Q: A methionine on a loop of the target, a bacterial HPt domain-containing protein, sits among several side chains of this nanobody. What does the rest of the interface look like?

Target: MLTIEKLRAYGADVDEGLARCMNMEDFYIGLVRKALADNKLPLLEKQIGEGDFDAAFETAHSLKGMYANLSLSPLTKPVTEITDLLRSKAEADYSLLMEEAKKQFDILCNL

Starting nanobody: QVQLVETGGGLVQPGGSLRLSCTASGFTFSDAAMRWVRQAPGKGLEWLSGILEGDGGTTYADSVKGRFTISRDNAKNTLYLQMNSLQPDDTAVYFCAAVWDTWGEPGEPFQLKWYWGQGTQVTVSS

Computed backbone of the complex, before any changes:
């Protein structure tokens, strides 16, 4: 069962996240659950692998915004780097960043 | 246009009761999480109580637990705060607030939408 204390231990800035949610713990936890249920990281990985970097940027940017608004910092960090690289259309090895994002996502799902 | 209008404030003696209402328009009321907050003279915002969307659960700050009751009537688009055993340090402007998320297709920005009422004054004095 996901709780504020588990999210804090994971590394989320729950005080910041709760402040954005009017300090309503159940609402904030509900948004985190919604974000986890709608897992778009496989879509992002597929778009990158197909070279569809415009679509990948849109997906990554949306995920960055969602995770940042929920203050899920360990997950937000790799997604932000992916977003920045895709914005500049940089040729990069995205697989390390994608593996870190998937790792942080899986940790959240198992809390 | 989203609007939240608080009513029911006024002057009450210590130990008295008031019922605040917050009437909502311009959105699907049952989709929003709702909250009561107050601001005493010269102080910051104090979060008092919340109620989740639909017929969702309620929460209370320790300072008001047992004295205040939040409820919602989704058919009337109205949020309520029943305040009992009022004391002078409950004197404040009381605001209702609504929040929901805008979850869209991949590539669309995620946002939390916040709306606030104008507040209603509650004064507890002899």
């Amino acid at each position: 069962m996901l709780t504020i204390e588990k999210l804090r231990a994971y590394g989320a800035d729950v005080d910041e996240g709760l402040a954005r949610c009017m300090n309503m713990e159940d609402f904030y936890i509900g948004l985190v659950r919604k974000a986890l249920a709608d897992n778009k990281l496989p879509l992002l990985e597929k778009q990158i692998g197909e070279g569809d970097f415009d679509a990948a940027f849109e997906t990554a940017h949306s995920l960055k915004g969602m995770y940042a608004n929920l203050s899920l910092s360990p997950l937000t960090k790799p997604v932000t780097e992916i977003t920045d690289l895709l914005r500049s259309k940089a040729e990069a090895d995205y697989s390390l960043l994608m593996e870190e994002a998937k790792k942080q996502f899986d940790i959240l799902c198992n809390l | 246009q989203v609007q939240l209008v608080e009513t029911g404030g006024g002057l009450v003696q210590p130990g008295g009761s008031l019922r605040l209402s917050c009437t909502a328009s311009g959105f699907t009321f049952s989709d929003a999480a709702m909250r009561w907050v107050r601001q005493a003279p010269g102080k910051g915002l104090e979060w008092l109580s919340g109620i989740l969307e639909g017929d969702g659960g309620t929460t209370y700050a320790d300072s008001v637990k047992g004295r205040f009751t939040i409820s919602r009537d989704n058919a009337k688009n109205t949020l309520y705060l029943q305040m009992n055993s009022l004391q002078p340090d409950d004197t404040a402007v009381y605001f209702c607030a609504a929040v929901w998320d805008t979850w869209g297709e991949p590539g669309e920005p995620f946002q939390l939408k916040w709306y606030w009422g104008q507040g209603t004054q509650v004064t507890v004095s002899s």

A: The structures and all effects on binding are computed predictions, not measurements. Numbering runs sequentially along each chain, with no antibody scheme. That methionine is target Met22, touched by binder Arg35, Trp47, Ala97, Val99 and Trp114. Nearby, the target's helical Phe27 meets binder Ala33, Leu52, Val99 and Leu112. CDR3 also reaches target Met66, and its Asp101 forms a salt bridge with target Lys34.

Q: Call the best design so far the reference. Binder Phe110, in CDR3, rests on target Met66 and Asn69. Where does Phe110→Ile stand against it?

A: Far behind in predicted binding. The mutant has no reliable pose. A smaller, branched side chain probably cannot cover this helical patch as the flat ring does.

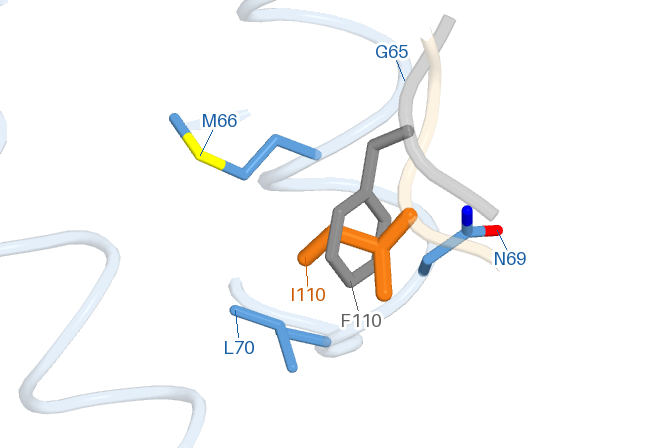
Phe110→Ile, with the old side chain gray, the new one orange, and target Gly65, Met66, Asn69 and Leu70 blue. In every panel, a dashed line is a polar contact in that particular model; a bond that most other predictions lack is treated as absent in the text.

Q: Binder Arg35, in CDR1, touches target Met22 and Met24 and hydrogen-bonds to the Met22 backbone. True or false: Arg35→Leu makes a weaker binder.

A: False; predicted binding barely shifts, and arginine stays. Leucine keeps only Met24, and binder Trp47 also loses Met22, while binder Leu112 gains target Leu31. The hydrogen bond seems dispensable here.

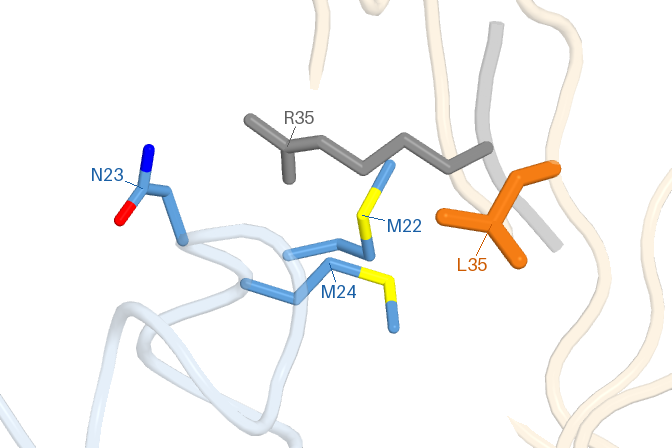
Arg35→Leu beside target Met22, Asn23 and Met24.

Q: Binder Val99, in CDR3, lies against target Met22 and Phe27. Does Val99→Tyr weaken binding?

A: Yes, sharply, according to the prediction. No dependable pose emerges, perhaps because tyrosine's ring is too bulky for the space between those side chains.

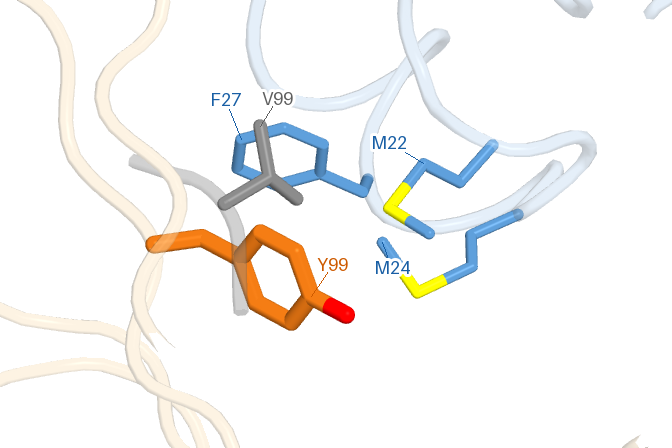
Val99→Tyr with target Met22, Met24 and Phe27.

Q: Binder Glu108, in CDR3, has no consistent target contact. Where does Glu108→Val rank?

A: Behind the reference in modelled binding, with its placement uncertain. The contacts do not explain this loss.

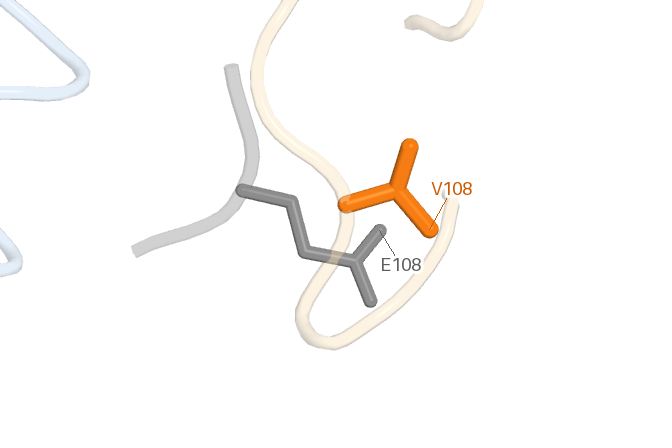
Glu108→Val, with no target residue near enough to draw.

Q: Binder Leu112, in CDR3, touches target Arg20 and Phe27. True or false: Leu112→Ile weakens the binder.

A: False, it is predicted to bind more strongly, and this mutant becomes the reference. Ile112 keeps Arg20 and trades Phe27 for target Leu31. Branching closer to the backbone may fit this helical surface better while keeping it covered with hydrocarbon.

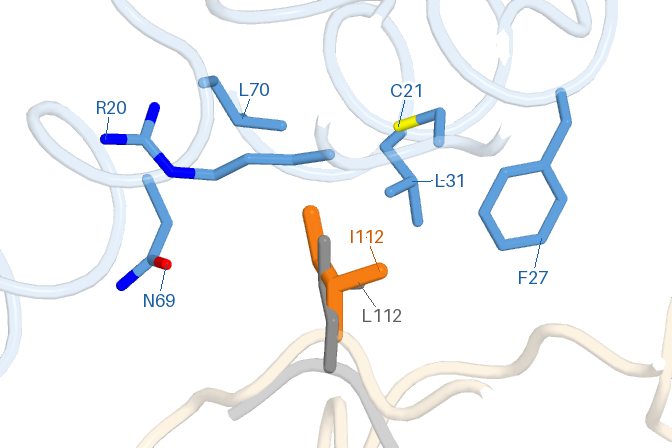
Leu112→Ile among target Arg20, Phe27 and Leu31.

Q: Binder Ile51, in CDR2, only grazes target Met24. Does Ile51→Trp weaken binding?

A: Yes, the expected loss is large, and the binder cannot be placed with confidence. With so little contact to lose, the likelier cause is tryptophan disturbing the nanobody's own packing.

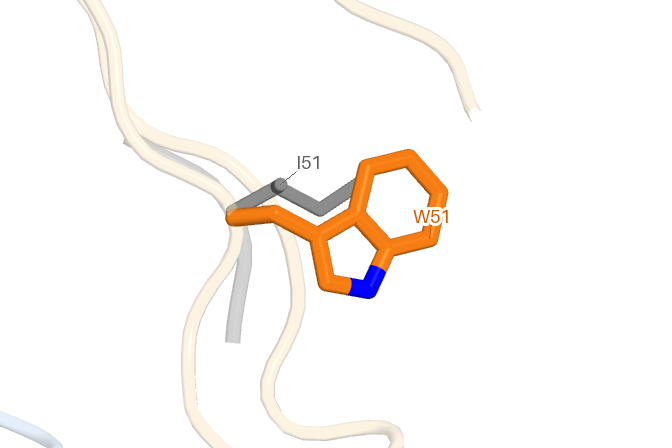
Ile51→Trp laid onto the earlier design's pose, with no target residue close enough to show.

Q: With Ile112 in place, where does Val99→Tyr stand, again replacing the valine next to target Met22 and Phe27?

A: Far behind the reference in computed binding, and again without a trustworthy pose. The swap at binder position 112 apparently makes no room for the ring.

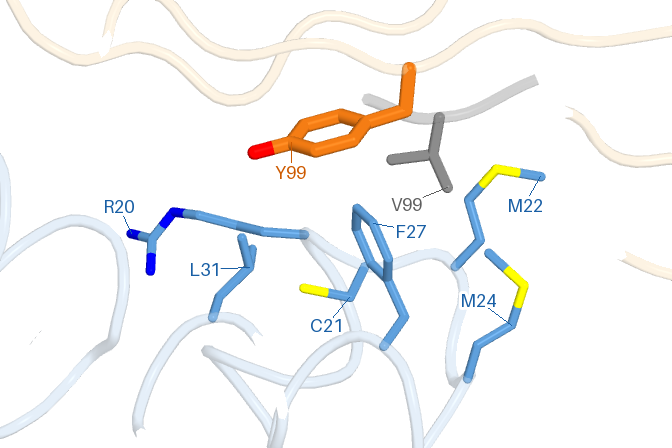
Val99→Tyr amid target Cys21, Met22, Phe27 and Leu31.

Q: Binder Ile112 sits against target Arg20 and Leu31. True or false: Ile112→Glu gives a weaker binder.

A: True, far weaker in the prediction, with no settled pose. Glutamate could in principle pair with Arg20, but burying a charge beside Leu31 probably costs more than that would return.

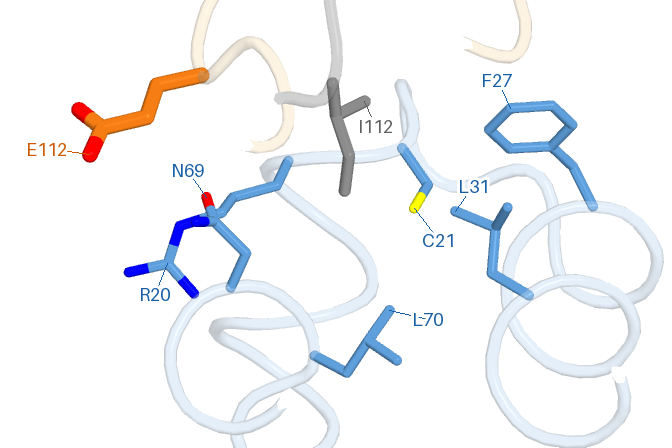
Ile112→Glu laid onto the earlier design's pose, near target Arg20, Phe27 and Leu31.

Q: Back at the valine touching target Met22 and Phe27, does Val99→Thr weaken binding?

A: Yes, predicted binding falls steeply and the pose is unresolved. Threonine is nearly valine's shape, with a hydroxyl replacing a methyl, so this spot seems to need nonpolar chemistry as well as compact size.

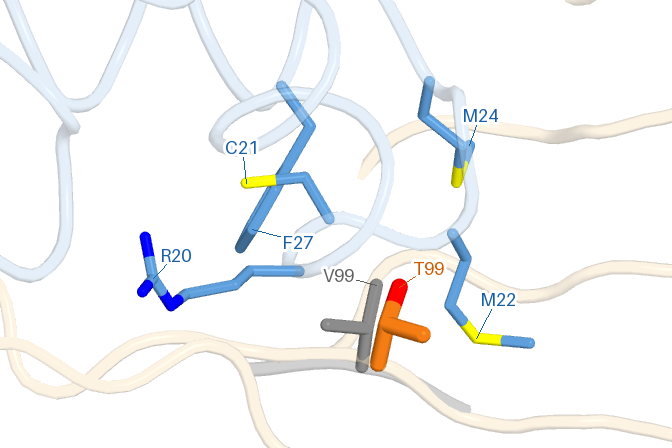
Val99→Thr laid onto the earlier design's pose, near target Cys21, Met22 and Phe27.

Q: Where does Ile112→Arg fall, replacing the binder's contact with target Arg20 and Leu31?

A: Far behind the reference, as modelled, with no convincing pose. Repulsion from Arg20 may contribute, but both charges fare badly, which points to a need for hydrophobic packing.

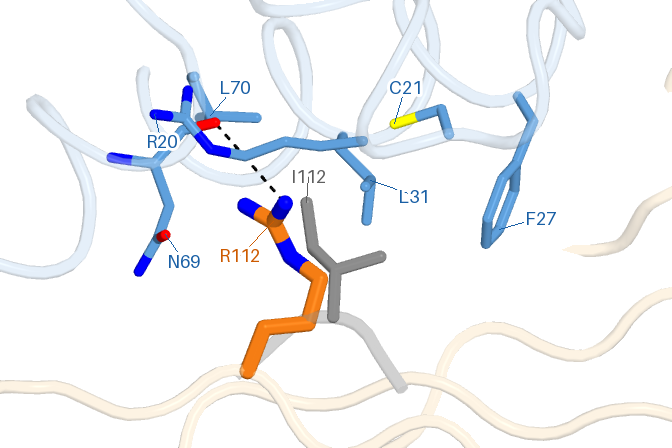
Ile112→Arg with target Arg20, Phe27 and Leu31.

Q: Binder Trp103, in CDR3, now covers target Lys34, Ala35, Asp38 and Met66. True or false: Trp103→Phe weakens binding.

A: False, computed binding strengthens, and Phe103 joins Ile112 in the reference. It touches the same residues, so contacts alone do not explain the gain. The smaller ring may settle more comfortably against them.

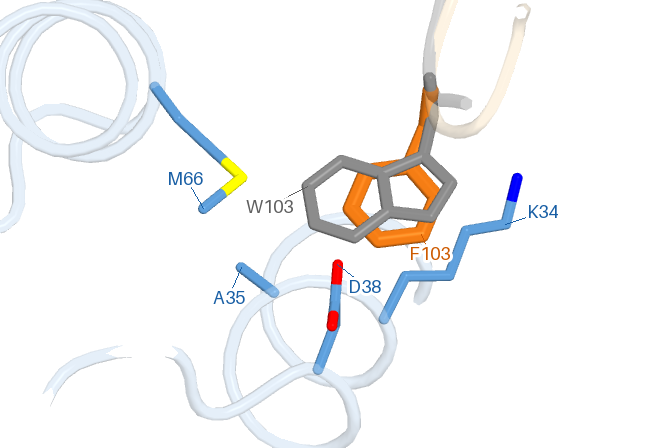
Trp103→Phe against target Lys34, Ala35, Asp38 and Met66.

Q: Binder Trp100, in CDR3, just brushes target Phe27. Does Trp100→Tyr weaken binding?

A: No, predicted binding looks unaffected, and tryptophan stays. Tyrosine brushes Phe27 just as lightly, suggesting either ring serves at this marginal contact.

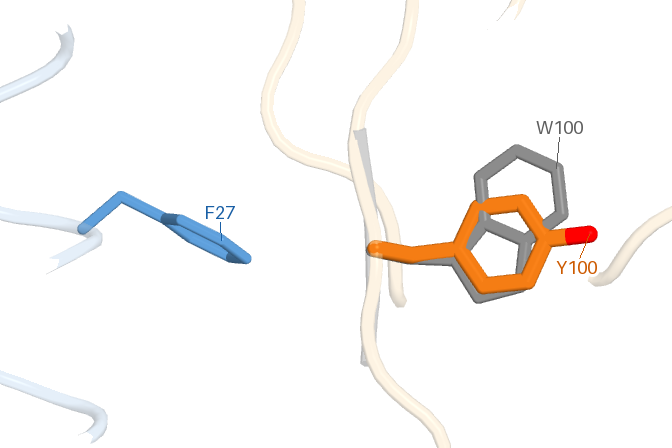
Trp100→Tyr near target Phe27.

Q: Binder Ile112 still meets target Arg20 and Leu31. Where does the reversal Ile112→Leu stand alongside Phe103?

A: Far behind the reference in expected binding. Leucine keeps both contacts and adds target Phe27. Binder Arg35 gains a hydrogen bond to the backbone of target Asn23, and binder Trp114 reaches target Arg20. More contacts need not mean a better design: since leucine also touches Leu31 here, isoleucine's advantage probably lies in its shape.

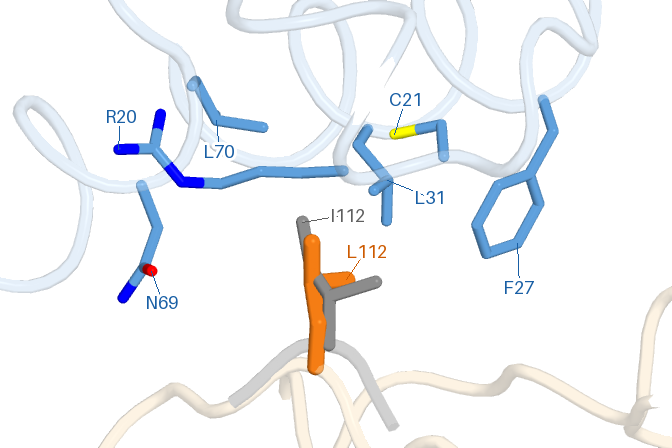
Ile112→Leu among target Arg20, Phe27 and Leu31.

Q: Binder Leu52, in CDR2, leans on target Asp26 and Phe27. True or false: Leu52→Trp makes a weaker binder.

A: True, much weaker by prediction, and no clear pose is found. The large indole probably crowds this part of the target helix.

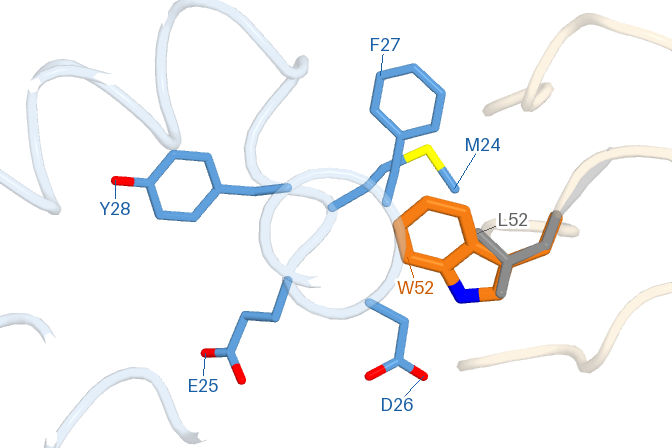
Leu52→Trp laid onto the earlier design's pose, beside target Met24, Asp26 and Phe27.

Q: Binder Glu53, also in CDR2, skims target Phe27. Does Glu53→Asp weaken binding?

A: No, modelled binding is about the same, so glutamate stays. The shorter aspartate makes no lasting contact, and binder Phe103 loses target Ala35. Neither contact appears to count for much.

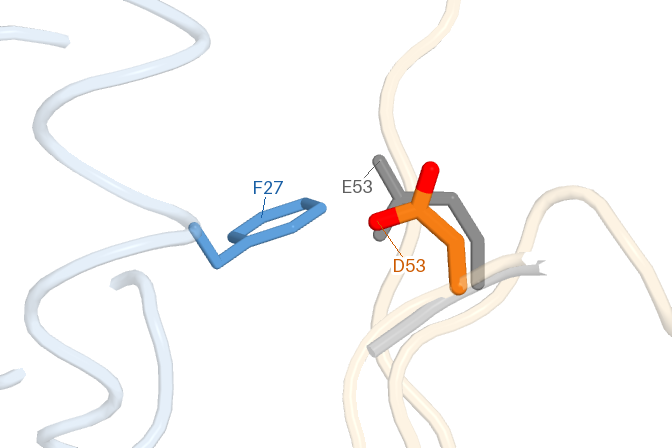
Glu53→Asp near target Phe27.

Q: Binder Ala33, in CDR1, nestles against target Met24 and Phe27. Where does Ala33→Gly rank?

A: Far behind the reference in predicted binding. Glycine scarcely reaches Met24, binder Leu52 loses Phe27, and binder Phe103 loses target Ala35. Alanine's methyl likely fills a small gap, and glycine may also loosen the backbone.

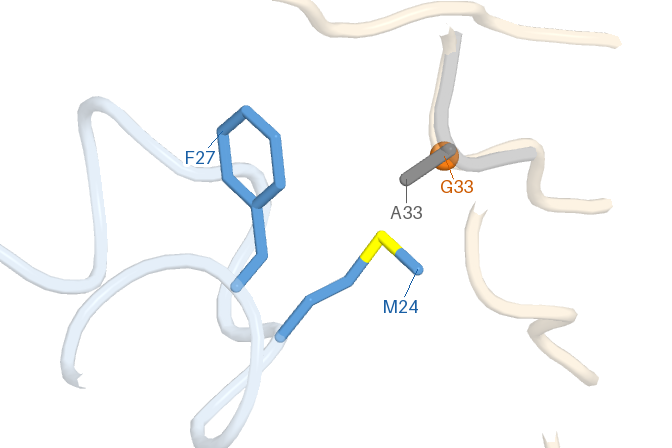
Ala33→Gly beside target Met24 and Phe27.

Q: Binder Trp114, in CDR3, presses on target Met22. True or false: Trp114→Ala weakens the binder.

A: False, it is predicted to be stronger, and the swap is kept. Ala114 hardly meets Met22, but binder Val99 gains target Cys21. Removing the bulky ring may let the target loop seat more closely.

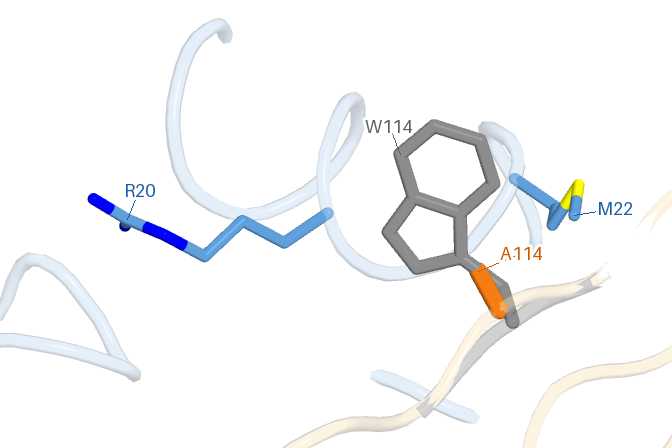
Trp114→Ala with target Arg20 and Met22.

Q: Which design comes out best overall?

A: Leu112→Ile + Trp103→Phe + Trp114→Ala, which is predicted to bind far better than the start and has a confidently modelled interface.

Final nanobody: QVQLVETGGGLVQPGGSLRLSCTASGFTFSDAAMRWVRQAPGKGLEWLSGILEGDGGTTYADSVKGRFTISRDNAKNTLYLQMNSLQPDDTAVYFCAAVWDTFGEPGEPFQIKAYWGQGTQVTVSS

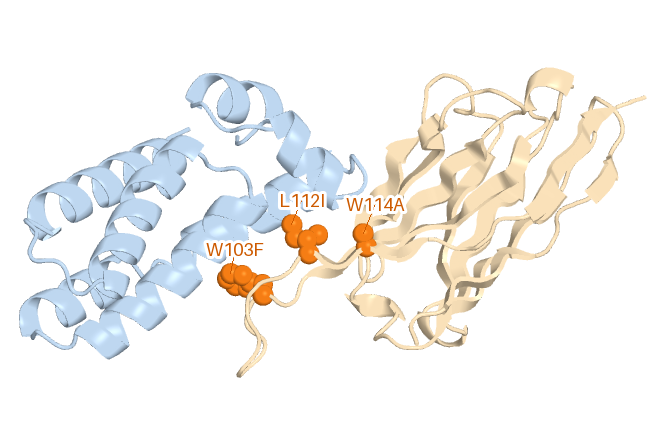
The final complex, with the target pale blue, the binder pale orange, and the side chains of binder Phe103, Ile112 and Ala114 as orange spheres.

Q: What does this target want from a binder?

A: The predictions favor closely fitted nonpolar side chains. Around target Met22, Met24 and Phe27, that means a methyl at binder position 33, a compact valine at 99 and leucine at 52. Binder Arg35, Trp47, Ala97 and Trp116 complete the surround of Met22, though leucine is tolerated at 35, and alanine does better than tryptophan at 114.

Along the target's helices, they favor phenylalanine at binder positions 103 and 110, both against target Met66, and isoleucine at 112, against target Arg20 and Leu31. Binder Asp101 retains its salt bridge to target Lys34, although no mutant tests its worth.

They disfavor large rings at binder positions 51, 52 and 99, a hydroxyl at 99, either charge or leucine at 112, glycine at 33, valine at 108 and isoleucine at 110.